Antibody Fv variants against a bacterial N-acetyltransferase domain-containing protein

The binder covers a patch of helix, loop and strand on a bacterial N-acetyltransferase domain-containing protein, where nonpolar side chains lie among charged residues and exposed backbone groups. All structures and outcomes here come from computation, and none from measurement.

Target sequence: MMIEVVNVTFEGENEQHIRSIRERVFINEQATSPEIEFDGLDNVAMHSLILCNGKPVGTGRILTDGHIGRIAILSDFRGQGLGAKIVLSLVQEAENKGYPRVYLGAQKHAIDFYVKLGFMPFGDEFLSAGIVHLSMEKTLR

Starting Fv: VH: QVQLVQSGAEVKKPGASVKVSCKAFGYNFKSYNYHWVRQAPGQGLEWVGWIFAQIGFAKYAQKFQGRVTMTRDTSISTAYMELSRLRSDDTAVYYCARMIKRIIWFTMDVWGQGTMVTVSS VL: DIQMTQSPSSVSASVGDRVTIACRASQDIGRKLNWYQQRPGKAPQLLIYAADILQSGVPSRFSGSGSGTDFTLTINSLQPEDFATYYCQQGYDVLFTFGGGTKLEIK

The two are predicted to dock like this:
């Protein structure tokens, strides 16, 4: 299986792929409202697509302040480390652009996953869509 | 005024367990990460692990994985480190330390006074 | 794990001397390096963070420099209270590591 990760902008075919993956994962599976999921920031964000044998199967997003979010992998492709590859790709791009740090909100079950990628928790717990999240931050070189 | 105060010295036999406490004063305990660092007699500093007090999530150095447990009780502003199946080479002073509130620089700014743990048969 | 190597392991010096202590990281850590001072019988205390920023209350005779993999701690005009052991610590990775220490002794 050939795995490829590419950094893209939110336009053209890439927009279509990103929208499709996020709709399937967040809207259809997790019942997130479309207004919350598509917040108007995608056009100024940097995105990552992960492809298996040329098929887009996952995506992630980073905002200019270092906020990583919208990490989604299609259900058939989970459990293979693809989410980690997306996060690491976005972290690398943030380093290339000179960001001092990246950060994200993690659900409790994902904290260990992000700690393994070099993030540490900070701050207070918060609710997002009724689910408890914790801020996590990774310092960059 | 801001300080960490640790429990007193302990003497243990090989195979036993020890639980060291670290009580915070003068600030909001649960907003911080707490590290445990040990120092064998005449030796350097060795990191054991950290715990995030808000939720109790802990990460341990590989050497101690399976033998160390870090916990906290936010109601009394106290962090704990328990080390089991003690060996003579676990003899050390055990320090707790607070990480700065924002973790942009992974820095330990407040240290406890240390707890001597002696493991002898 | 990121390995931290300090040199020398010990140094003898006199009051008024200039002393330089080196710390090398096994990989690029940017400027994410901390220095701690440990006086005999005492807990460590933060001295310098982010390679070159002095902690509040630290005398200006202490300075730090470096980035990437090579870092130095310098003490200008050594004072009697500076005889201690100094440790570097990488502040980059969540799996923390310290250098082996440098013991500064009175000559």
């Amino acid at each position: 299986m050939m795995i490829e990760v590419v950094n893209v902008t939110f336009e053209g075919e890439n927009e279509q792929h990103i929208r499709s993956i996020r709709e399937r994962v967040f809207i259809n599976e997790q019942a997130t409202s479309p207004e919350i999921e598509f917040d108007g920031l995608d056009n100024v964000a940097m995105h990552s697509l992960i492809l298996c044998n040329g098929k887009p199967v996952g995506t992630g997003r980073i905002l200019t302040d270092g906020h990583i979010g919208r990490i989604a992998i299609l259900s058939d492709f989970r459990g293979q480390g693809l989410g980690a590859k997306i996060v690491l790709s976005l972290v690398q791009e943030a380093e290339n652009k000179g960001y001092p740090r990246v950060y994200l909100g993690a659900q409790k079950h994902a904290i260990d996953f992000y700690v393994k990628l070099g993030f540490m928790p900070f701050g207070d717990e918060f609710l997002s869509a009724g689910i408890v999240h914790l801020s996590m931050e990774k310092t960059l070189r | 005024q801001v300080q960490l105060v640790q429990s007193g010295a302990e003497v243990k036999k090989p195979g036993a367990s020890v639980k060291v406490s670290c009580k915070a004063f003068g600030y909001n305990f649960k907003s911080y990460n707490y590290h445990w660092v040990r120092q064998a007699p005449g030796q350097g500093l060795e990191w054991v692990g950290w715990i995030f007090a808000q939720i109790g999530f802990a990460k341990y150095a590989q050497k101690f994985q399976g033998r160390v447990t870090m916990t906290r009780d936010t109601s009394i502003s106290t962090a704990y480190m328990e080390l089991s199946r003690l060996r003579s080479d676990d003899t050390a002073v055990y320090y707790c330390a607070r990480m700065i509130k924002r973790i942009i620089w992974f820095t330990m700014d407040v240290w406890g006074q240390g707890t001597m743990v002696t493991v002898s048969s | 794990d990121i390995q931290m190597t300090q040199s020398p392991s010990s140094v003898s010096a006199s009051v008024g001397d200039r002393v330089t202590i080196a710390c090398r990281a096994s990989q690029d850590i940017g400027r994410k390096l901390n220095w701690y001072q440990q006086r005999p019988g005492k807990a460590p205390q933060l001295l310098i963070y982010a390679a070159d920023i002095l902690q509040s209350g630290v005398p200006s005779r202490f300075s730090g420099s470096g980035s990437g993999t090579d870092f130095t701690l310098t003490i200008n005009s050594l004072q009697p209270e500076d005889f201690a052991t100094y440790y570097c610590q990488q502040g980059y990775d969540v799996l923390f590591t310290f250098g082996g220490g440098t013991k500064l002794e009175i000559k």

Numbering is sequential along each chain and follows no antibody scheme. Binder residues are marked VH or VL, and unmarked residues belong to the target. Each mutant is made from the reference, the best design so far, and compared with it.

1. Following VH F57S and VL G30M, predicted affinity falls sharply. In the reference, VH F57 in CDR-H2 lies against target helix residues I111, D112 and V115, while VL G30 in CDR-L1 only grazes R141. The mutant cannot be placed reliably on the target. Serine may leave the helix uncovered, or methionine may fit poorly where glycine sat, and the pair cannot separate these causes. Neither edit is kept.

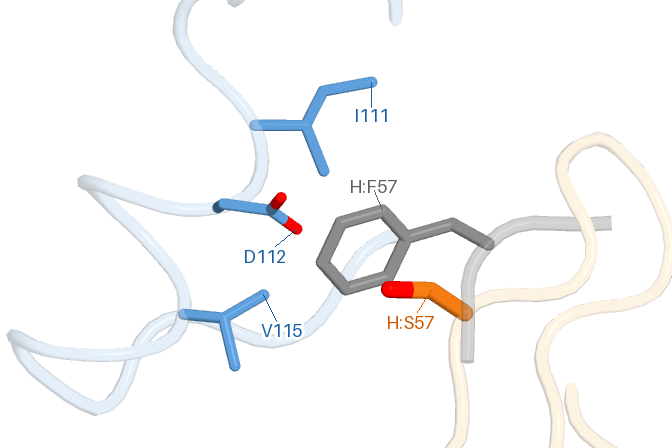
VH F57S beside target I111, D112 and V115, with the old side chain gray, the new one orange and target residues blue. Each close-up shows one of several predicted models, with close polar atoms joined by dashes; the discussion ignores those that don't recur across predictions.

2. The predicted effect of VH F106L with VL K32Q is much better target engagement. In CDR-H3, VH F106 contacts M120 and T139, whereas leucine rests on M120 alone. VL K32 hydrogen-bonds to T139 and the L140 backbone, whereas glutamine lies against T139 and bonds to its backbone. Elsewhere, VH K101 gains contact with F122, VH I104 with R101, and VL V94 with V115. The smaller leucine and neutral amide may together let the loops settle more closely. This mutant becomes the reference.

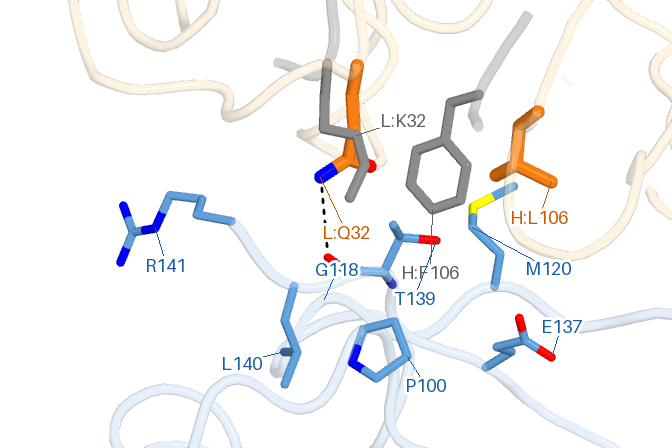
VL K32Q and VH F106L with target residues including M120, T139 and L140.

3. VH F52Y with VL G30K is expected to benefit binding. Tyrosine preserves the CDR-H2 ring's contacts with P121, F122 and L134 and adds a hydrogen bond to the G123 backbone. Lysine reaches where glycine cannot, forming a salt bridge with E95 and lying along R141. VL Q32 gains a bond to the R141 backbone, while VL D28 and VL Y92 lose their packing against that arginine. Either new polar interaction at the edited sites could explain the gain. Both edits carry forward.

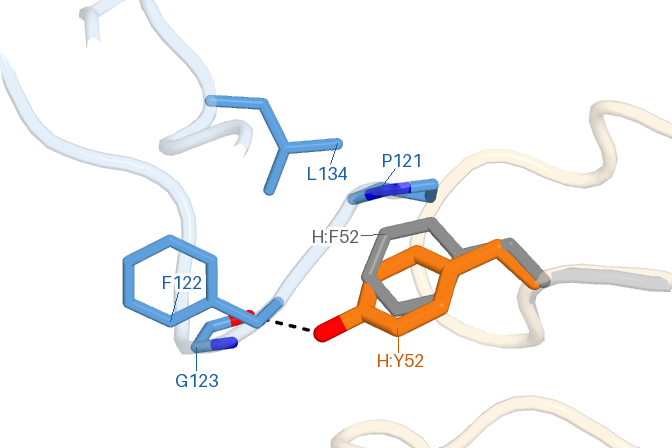
VH F52Y with target P121, F122, G123 and L134.

4. After VH Y52F, modelled affinity is about the same. The ring still meets P121, F122 and L134, but the bond to G123 disappears, as does contact between VH I55 and E125. The hydroxyl thus seems to add little, which points to VL G30K as the main source of the previous gain. The reference retains tyrosine.

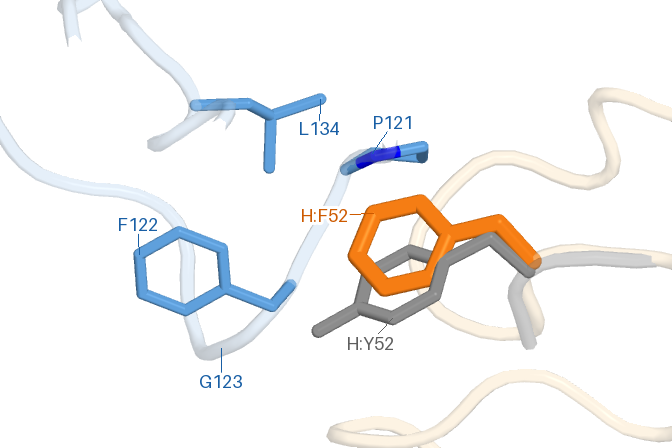
VH Y52F with target P121, F122, G123 and L134.

5. VH W50L with VH L106F greatly reduces computed engagement. VH W50 in CDR-H2 spans V115, M120 and P121, but leucine there makes no lasting contact. VH F106 reaches F122 and E137 as well as M120, without rescuing the mutant. Losing the broad indole over a nonpolar patch is a plausible cause, although the returning phenylalanine may also cost something. Both edits are dropped.

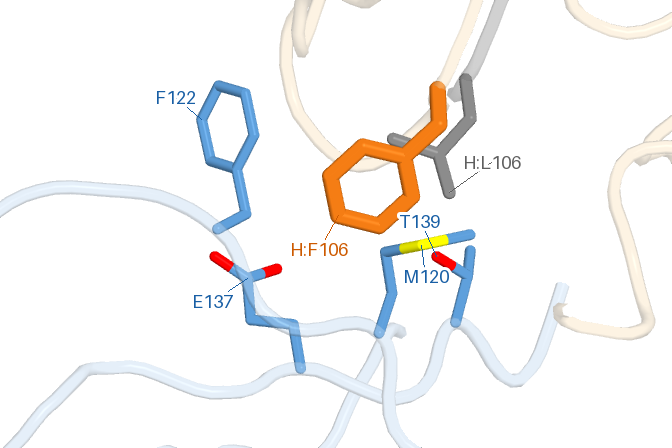
VH L106F with target M120, F122, E137 and T139.

6. VL K30Y is predicted to be strongly detrimental to binding. The lysine pairs with E95 and leans on R141, while the mutant has no dependable bound arrangement. Tyrosine cannot supply the salt bridge. Earlier designs formed an interface with glycine here, however, so the bulky ring may also be hard to accommodate. Lysine stays.

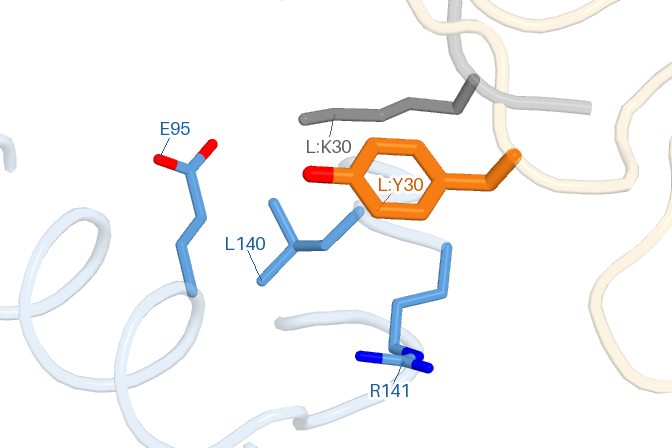
VL K30Y with target E95, L140 and R141.

7. With VH K101E and VL K30S, predicted affinity drops far below that of the reference. Each lysine has an acidic partner: VH K101 in CDR-H3 pairs with E137, and VL K30 with E95. The mutant's contacts are too uncertain to read, but neither replacement can maintain its salt bridge, and glutamate may repel E137. The loss cannot be divided between the edits, and neither is kept.

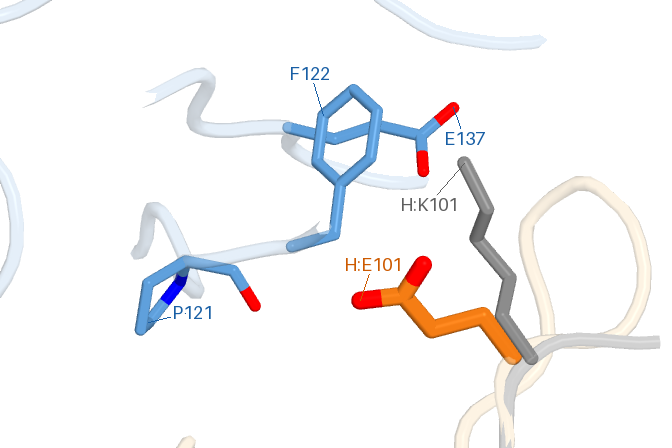
VH K101E, laid onto the earlier design's pose, with target P121, F122 and E137.

8. The modelled effect of VH Q54E with VH F57I is a large loss of engagement. VH Q54 in CDR-H2 sits against D124 and E125, hydrogen-bonding to the former and to the backbone of the latter. No trustworthy complex emerges for the mutant. Glutamate would bring negative charge to an acidic loop, and branched isoleucine may cover I111, D112 and V115 less well than a flat ring. The reference stands.

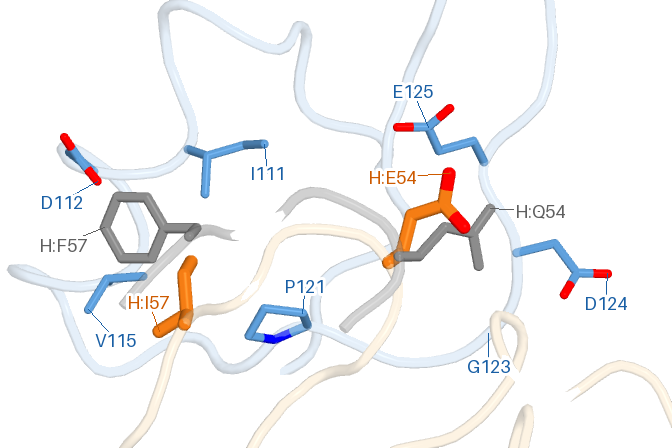
VH Q54E and VH F57I with target residues including I111, D112, V115, D124 and E125.

9. VH F57L with VL Q32K is expected to harm binding severely. The edits remove the ring on the target helix and the amide that bonds to the T139 and R141 backbone, and the mutant's placement is unresolved. Because the starting design formed an interface with VL K32, suspicion falls on the lost phenylalanine, though that edit is not isolated. Neither change carries forward.

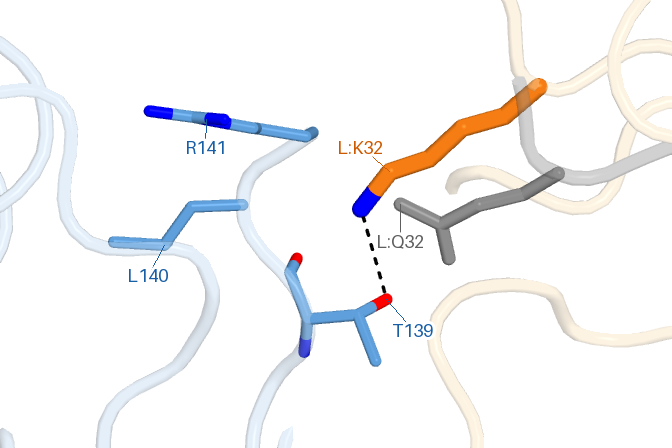
VL Q32K with target T139, L140 and R141.

10. Following VH I103G, computed affinity increases. This CDR-H3 isoleucine has no persistent target contact, and glycine merely brushes E137, so local contacts do not explain the gain. Elsewhere, VH S31 gains a backbone-to-backbone hydrogen bond with G123, VH I55 trades I111 and E125 for K108, and VH K101 approaches the like charge of target R101. Glycine may allow a loop shape that seats the Fv better overall. This mutant becomes the reference.

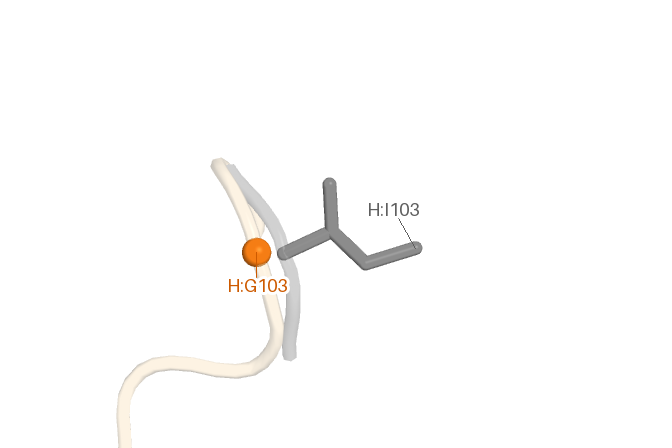
VH I103G, with no target residue near enough to be drawn.

11. VL R31K with VL Q32Y leaves predicted engagement greatly reduced. VL R31 only skims R141, and its replacement finds no stable partner. Tyrosine still lies against T139 but lacks the glutamine's bonds to the T139 and R141 backbone. The bond from VH S31 to G123 and the contact of VH I104 with P100 also go. The lost amide seems the likelier cause, although the edits are tested together. Both are discarded.

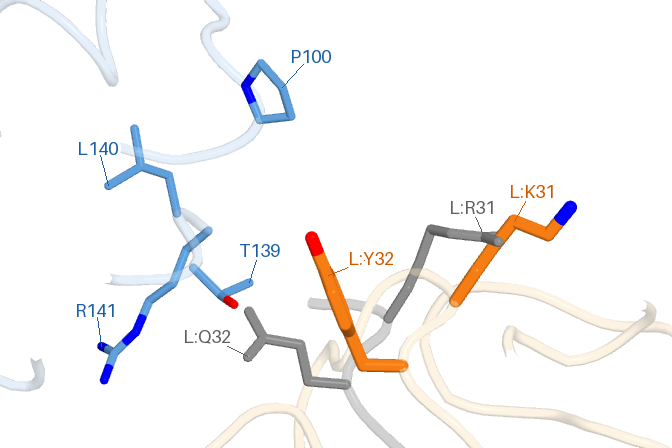
VL Q32Y and VL R31K with target P100, T139, L140 and R141.

12. VH W105E with VH L106I is predicted to be highly unfavorable for binding. In the reference, VH W105 covers T139 and R141, and VH L106 rests on M120. The mutant yields no reliable contacts. Glutamate might in principle pair with R141, but it gives up the broad indole surface, and isoleucine's branching may suit M120 less well. The reference is unchanged.

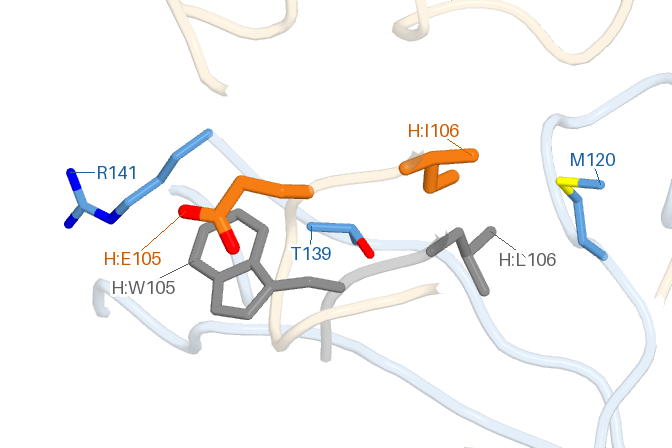
VH W105E and VH L106I with target M120, T139 and R141.

13. After VH S31F and VH I104M, modelled affinity decreases. In CDR-H1, serine's hydrogen bonds to D124 and the G123 backbone give way to simple packing by phenylalanine. Methionine keeps most of the isoleucine's contacts, including the backbone bond to T139, but loses R101. VH N33 also loses its bond to the P121 backbone, VH Q54 its packing against D124, and VH I55 shifts from K108 to E125. The ring may disturb this polar network, though methionine could share responsibility. Neither edit is kept.

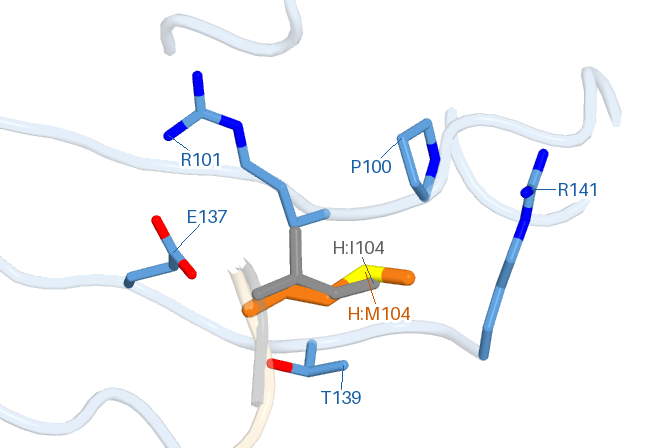
VH I104M with target P100, R101, E137, T139 and R141.

14. VH I104L gives predicted engagement comparable to the reference. Leucine retains contact with P100 and R101 and the backbone bond to T139, but no longer packs against T139 or R141. VH W105 also loses T139, while VL F96 gains M120. The position seems to tolerate this change in branching, perhaps because its hydrogen bond comes from the main chain. Isoleucine stays.

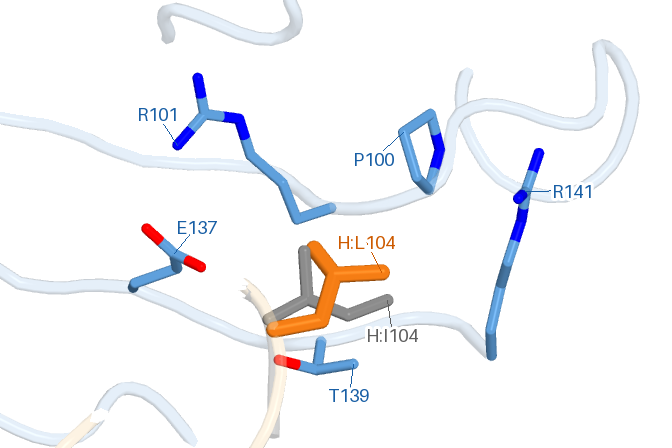
VH I104L with target P100, R101, E137, T139 and R141.

The best design overall is mutant 10, which carries VH F52Y, VH I103G, VH F106L, VL G30K and VL K32Q. Its interface is modelled with confidence, and it is predicted to bind far better than the start.

Final Fv: VH: QVQLVQSGAEVKKPGASVKVSCKAFGYNFKSYNYHWVRQAPGQGLEWVGWIYAQIGFAKYAQKFQGRVTMTRDTSISTAYMELSRLRSDDTAVYYCARMIKRGIWLTMDVWGQGTMVTVSS VL: DIQMTQSPSSVSASVGDRVTIACRASQDIKRQLNWYQQRPGKAPQLLIYAADILQSGVPSRFSGSGSGTDFTLTINSLQPEDFATYYCQQGYDVLFTFGGGTKLEIK

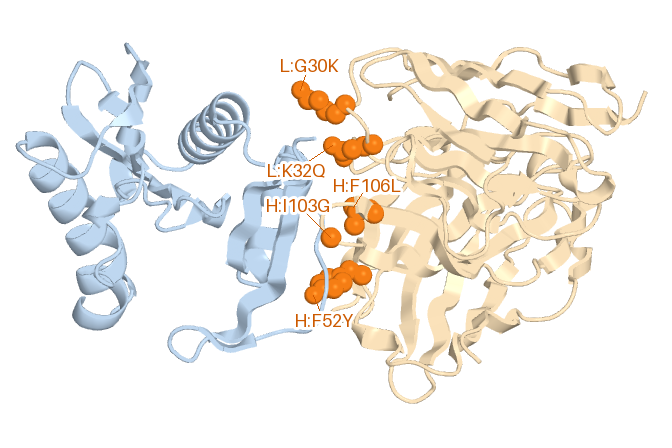
The whole final complex, with the target pale blue, the binder pale orange and side chains that differ from the start as orange spheres.

Against this target, the predictions favor aromatic cover for the nonpolar surface: VH W50 over V115, M120 and P121, VH F57 on the helix, and phenylalanine or tyrosine at VH 52. In CDR-H3 they favor glycine at VH 103, isoleucine or leucine at VH 104, VH W105 over T139 and R141, and VH L106 on M120.

Around this core, they favor complementary charges and hydrogen bonds: VL K30 facing E95, VH K101 facing E137, VL Q32 along the T139 and R141 backbone, and neutral polar VH S31 and VH Q54 beside D124. The evidence is most direct for VL 30, VH 52, VH 103 and VH 104, since the other preferences rest on paired edits. Predicted binding suffers in mutants that give up the aromatic rings at VH 50, 57 or 105, put glutamate beside target acids, or replace these polar contacts with bulky rings.